# Replacements in a nanobody against a bacterial chemoreceptor zinc-binding domain-containing protein

Target sequence: MNDSEKKEKINAAISAHFAWFGRIKNAIATGKSEFNPDVVKADSKCEFGQWIYSDMRGMCPNEKVFQDIRTTHAEFHKLASEALSMALSGQQAAATNEIAPSGKLTILSGKLVLLLRQL

Starting nanobody (VHH): QVQLVESGGGLVQAGASLRLSCAASGSLLSSPMAYMGWYRQAPGKQRELVAAILWSVALTNYADSVKGRFTISRDRAKNMVYLQMNSLKPEDTAVYYCNFYVVLGSEIEESWGQGTQVTVSS

The site on this chemoreceptor zinc-binding domain-containing protein was mostly helical. The target presented nonpolar I14, F18, I107, V113 and L114, with charged K7, K111 and R117 and the loop residue P101. All three binder CDRs touched the site, as did the framework, and binder Y39, N99, Y101 and E110 converged on target R117.

All structures and effects on binding described here were computed, not measured. Numbering runs sequentially along each chain rather than following an antibody scheme. Replacements are always in the binder, and each variant was compared with the working design, the best up to that point.

## L54->F and L59->D

L54->F with L59->D against this target: a probable wash. In CDR2, L54 had only grazed target G110 and L114, whereas F54 packed against T106 and G110. L59 had rested on target K111 and L114, but the short, charged D59 made little contact. Gains and losses may have cancelled, and neither replacement was kept.

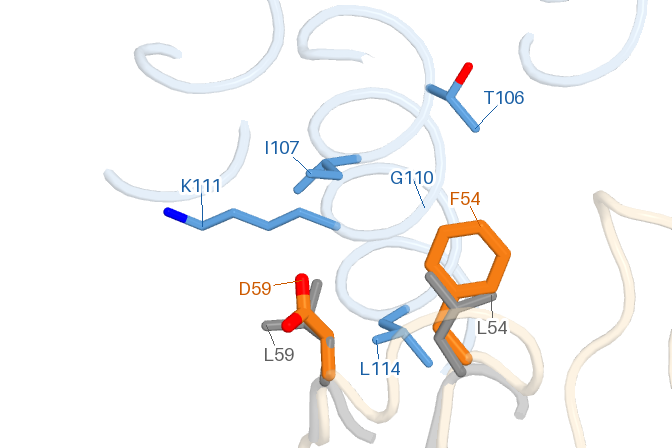
L59->D and L54->F with target T106, I107, G110, K111 and L114, showing old side chains in gray, new ones in orange and target residues in blue. Throughout, dashed lines are the polar contacts of just the one model drawn; the text goes by what most predictions agree on, which may be fewer bonds.

## V57->Y

The binder was altered by V57->Y, and its predicted grip loosened. This CDR2 valine had packed against target I107. The tyrosine instead lay on target P101 and S102 and hydrogen-bonded to their backbone, while binder Y39 lost its bond to the backbone of target R117. Those losses may have outweighed the new contacts, and valine stayed.

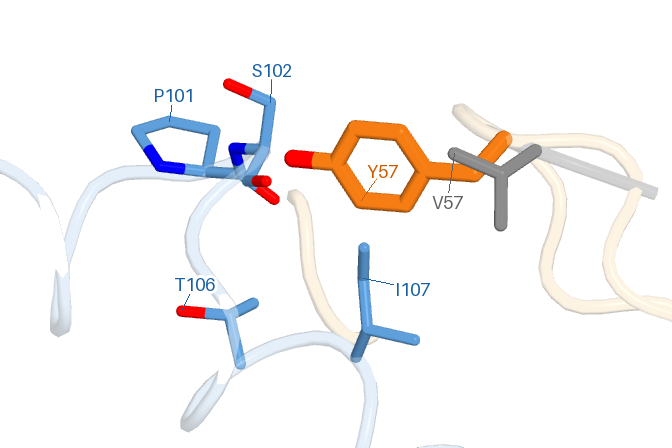
V57->Y with target P101, S102, T106 and I107.

## Y101->F and S106->V

With Y101->F and S106->V in CDR3, predicted binding improved. F101 gave up the hydrogen bond to target N11 but kept the ring against I14, V113 and R117. V106 retained the backbone bond to target S15 and added packing on A19. Nonpolar side chains plausibly suited these surfaces, though neither replacement could be credited alone. Both entered the working design.

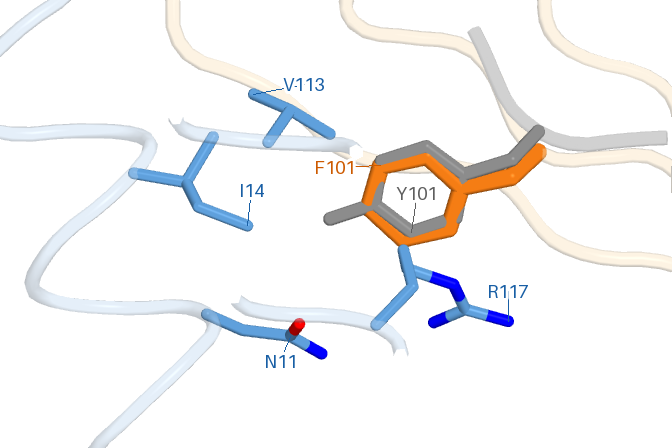
Y101->F with target N11, I14, V113 and R117.

## A52->G and V103->L

A52->G with V103->L: a probable impairment. Position 52 in CDR2 only brushed target L114 before and after, and CDR3 L103 met target I14 and F18 as valine had. Binder M33 lost contact with target T106, but little else accounted for the decline. The pair was dropped.

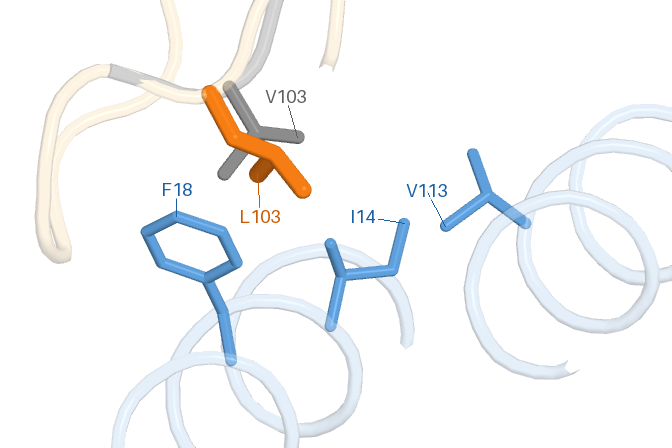
V103->L with target I14, F18 and V113.

## Y35->I

Making Y35->I in CDR1 tightened the modelled grip. Tyrosine had covered target G110, V113 and L114. Isoleucine held the latter two, and binder M33 and L54 now packed on G110, although V57 left target I107. The smaller side chain may have let its neighbors settle against the helix where glycine leaves it exposed. I35 was carried forward.

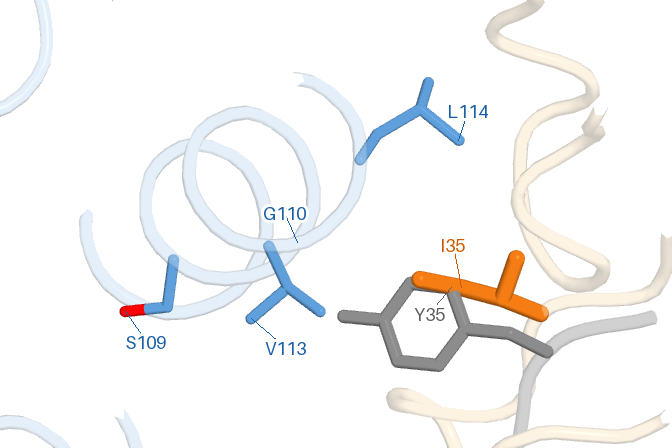
Y35->I with target S109, G110, V113 and L114.

## L59->I, F101->S and I108->T

With L59->I, F101->S and I108->T, predicted binding was severely compromised. L59 had packed on target K111 and L114, F101 on V113 and R117, and I108 on N11 and I14. The variant could not be placed reliably on the target, so its contacts were unknown. Making two nonpolar CDR3 side chains small and polar was a plausible cause. None was kept.

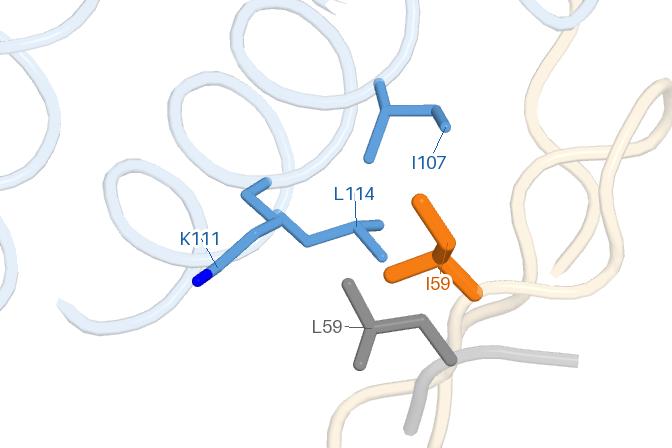
L59->I with target I107, K111 and L114.

## F101->Y and G105->D

F101->Y with G105->D: probably a setback. Tyrosine regained the hydrogen bond to target N11 and packing on I14, while binder L59 lost target L114. In CDR3, D105 stayed at the fringe of target F18, as glycine had. The restored hydroxyl, the new charge or the loss of glycine's flexibility could have been responsible. Both were discarded.

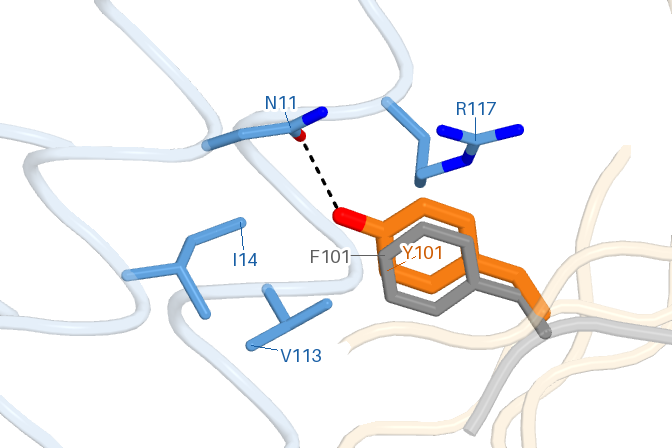
F101->Y with target N11, I14, V113 and R117.

## V103->L

The binder received V103->L alone, and its predicted grip loosened sharply. Leucine still touched target I14 and F18, but binder V106 lost its packing on target S15. Both variants carrying L103 had fared worse, suggesting that this spot suited a compact side chain and that a longer one disturbed the fit. Valine remained.

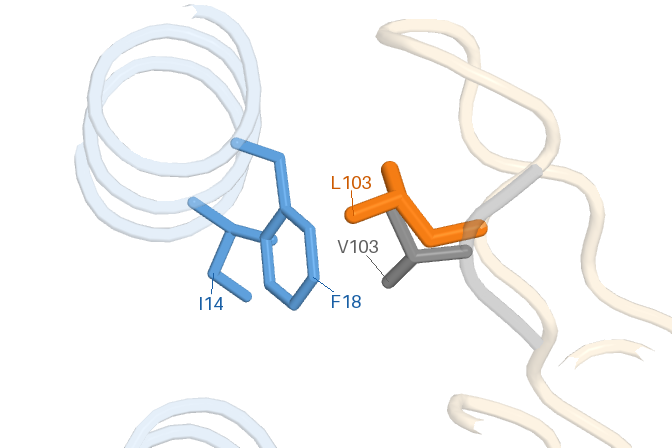
V103->L with target I14 and F18.

## N99->E

With N99->E in CDR3, binding was expected to weaken. A hydrogen bond to target R117 became a salt bridge. Binder E110 already paired with that arginine, so a second carboxylate may have added repulsion or cost too much to strip of water. N99 was retained.

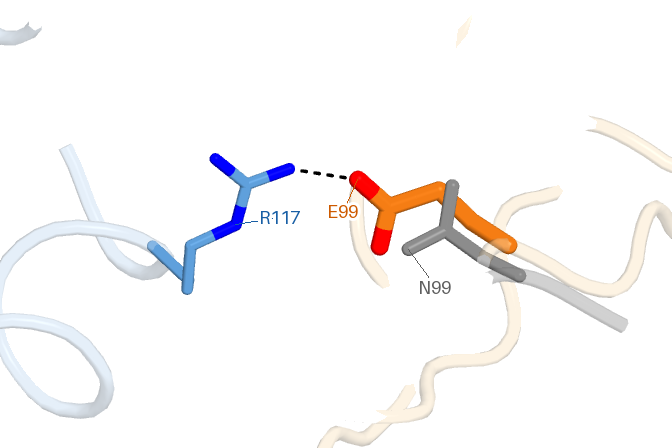
N99->E with target R117.

## I35->M, F101->L and V106->H

I35->M, F101->L and V106->H together: probably a large impairment. M35 kept target V113 and L114, but L101 lost V113 and retained only R117. H106 preserved the backbone bond to target S15 while losing the packing on S15 and A19. Thinner CDR3 packing seemed the likeliest explanation, and all three were set aside.

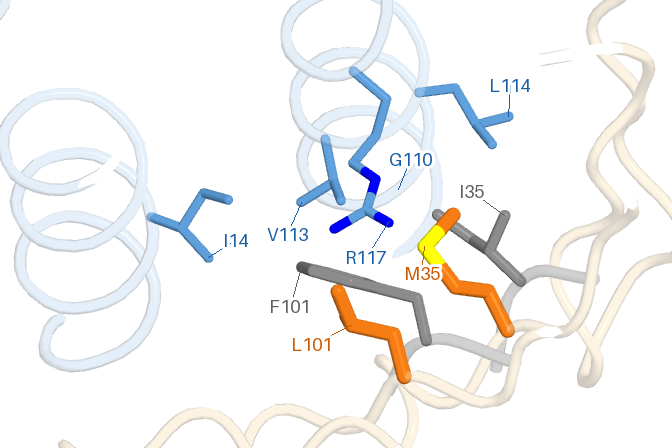
I35->M and F101->L with target I14, G110, V113, L114 and R117.

## A52->L

After A52->L, the computed grip was looser. Leucine packed on target L114 and R117, where alanine had scarcely reached L114, but framework Q46 lost its hydrogen bond to target D3. The added bulk may have shifted the binder, and alanine stayed.

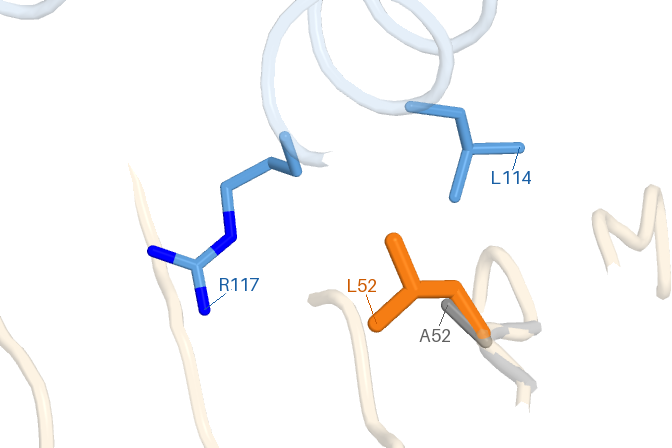
A52->L with target L114 and R117.

## A52->W

With A52->W, predicted binding deteriorated greatly. Alanine's light touch on target L114 gave way to a model with no dependable binding position. Together with the leucine result, this suggested little spare room at position 52. Tryptophan was rejected.

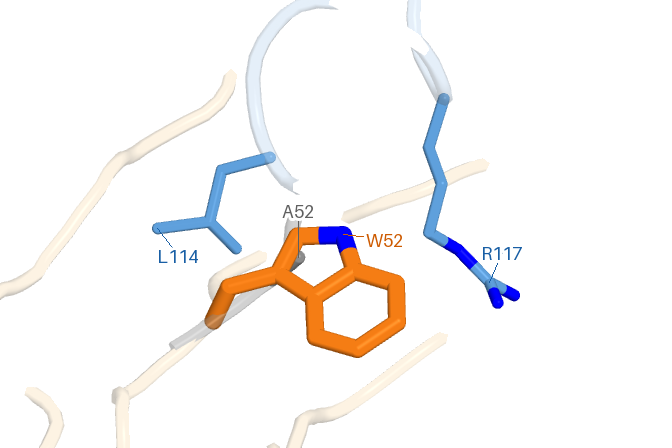
A52->W with target L114 and R117.

## V57->Y in the design carrying I35, F101 and V106

V57->Y in this setting: a probable improvement. Valine by now had no stable target contact. Tyrosine hydrogen-bonded to the backbone of target P101 and packed on I107, although binder P32 lost target P101 and L59 lost K111 and L114. Earlier, the same replacement had sacrificed the I107 contact, whereas here it supplied it, which may explain the reversal. Y57 joined the working design.

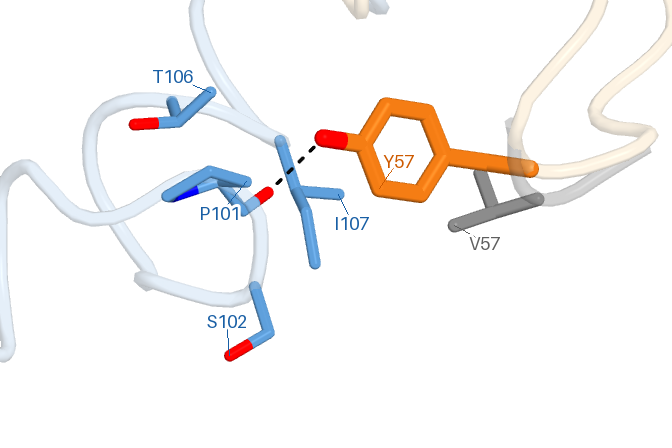
V57->Y with target P101, S102, T106 and I107.

## Y57->V and E107->R

The binder was altered by Y57->V and E107->R, and its modelled hold slackened. V57 lost the contacts with target P101 and I107, and CDR3 position 107 had no lasting contact with either charge. Binder P32, M33 and L59 gained packing, apparently too little to compensate. Neither replacement was kept.

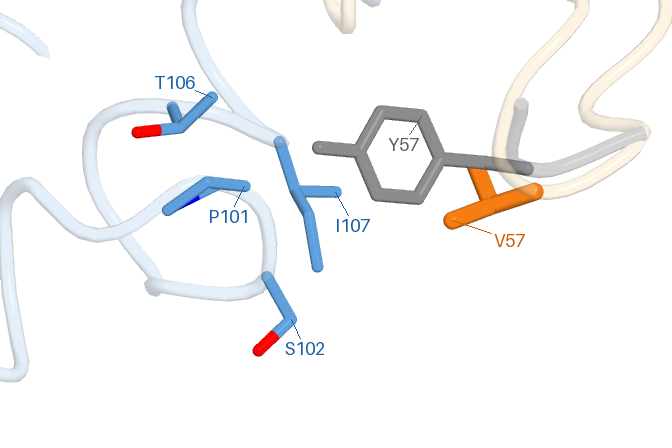
Y57->V with target P101, S102, T106 and I107.

## S31->E, Y57->V and A58->G

With S31->E, Y57->V and A58->G, binding would probably have been weaker. Positions 31 in CDR1 and 58 in CDR2 had no consistent target contact before or after. V57 again gave up target P101 and I107, and binder F101 lost target I14. The result fit a useful role for Y57, and the working design stood.

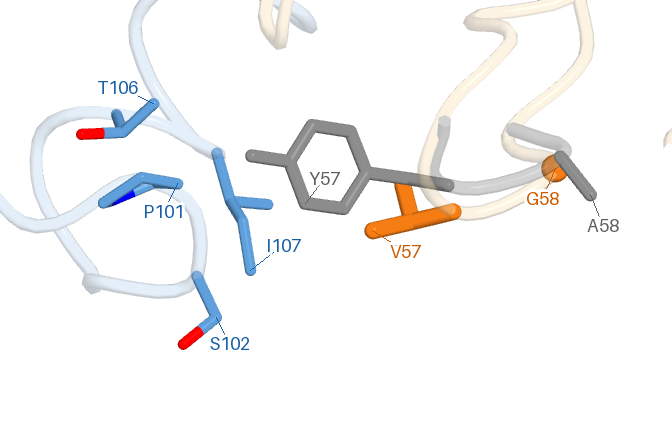
Y57->V and A58->G with target P101, S102, T106 and I107.

## P32->V, M36->I and W55->M

P32->V, M36->I and W55->M together: a probable gain. In CDR1, V32 packed on target P101, which the binder's proline had stopped touching. Positions 36 in CDR1 and 55 in CDR2 made no stable target contact in either form. The recovered nonpolar contact offered one explanation, though indirect effects on loop shape were also possible. All three were carried forward.

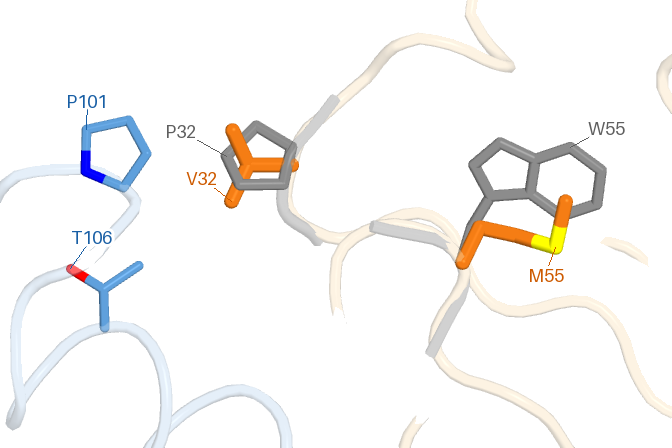
P32->V and W55->M with target P101 and T106.

## M33->T, Y57->I and F101->V

Introducing M33->T, Y57->I and F101->V greatly loosened the predicted grip. In CDR1, T33 kept target F18 but lost T106 and G110. I57 kept target I107 but lost P101, and V101 kept target R117 but lost I14 and V113. Hydrogen bonds to target D3 and Q118 also disappeared. The shorter side chains probably could not span the same surfaces, and none was adopted.

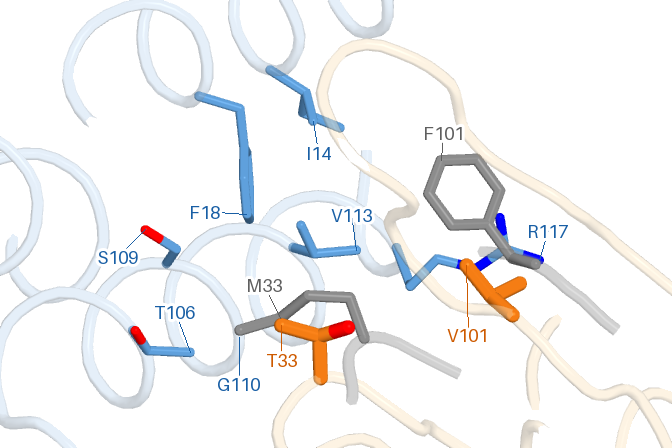
M33->T and F101->V with target I14, F18, T106, S109, G110, V113 and R117.

## The resulting design

The best design carried P32->V, Y35->I, M36->I, W55->M, V57->Y, Y101->F and S106->V. Its predicted binding was far better than that of the starting nanobody, and its interface was modelled with confidence.

Final sequence: QVQLVESGGGLVQAGASLRLSCAASGSLLSSVMAIIGWYRQAPGKQRELVAAILMSYALTNYADSVKGRFTISRDRAKNMVYLQMNSLKPEDTAVYYCNFFVVLGVEIEESWGQGTQVTVSS

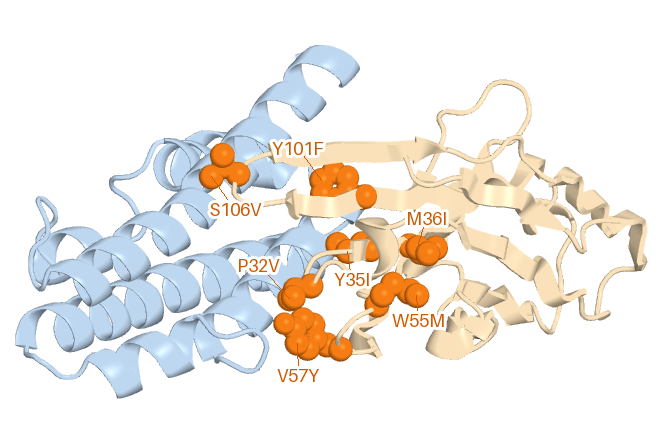
The whole final complex, with the target pale blue, the binder pale orange and side chains that differ from the start as orange spheres.

## What the predictions favored against this target

The predictions favored closely fitted nonpolar side chains over target I14, F18, G110, V113 and L114. The binder supplied a long M33, a compact I35 and V103, and an aromatic F101, with V106 and I108 extending along target N11 to A19. Near target P101 and I107, the best design used V32 and Y57, though tyrosine helped only after other replacements were in place.

Target R117 was best served by neutral hydrogen bonds from binder Y39 and N99 plus a salt bridge from E110, which also reached target K7. Framework Q46, N61 and D64 added hydrogen bonds to target D3, Q118 and N62, respectively.

The predictions argued against bulk at binder position 52, leucine at 103 and glutamate at 99. Every variant that removed the ring at binder position 101 also fared far worse, though each carried other replacements. An added contact was not enough by itself, and its value appeared to depend on how well the rest of the interface still fit.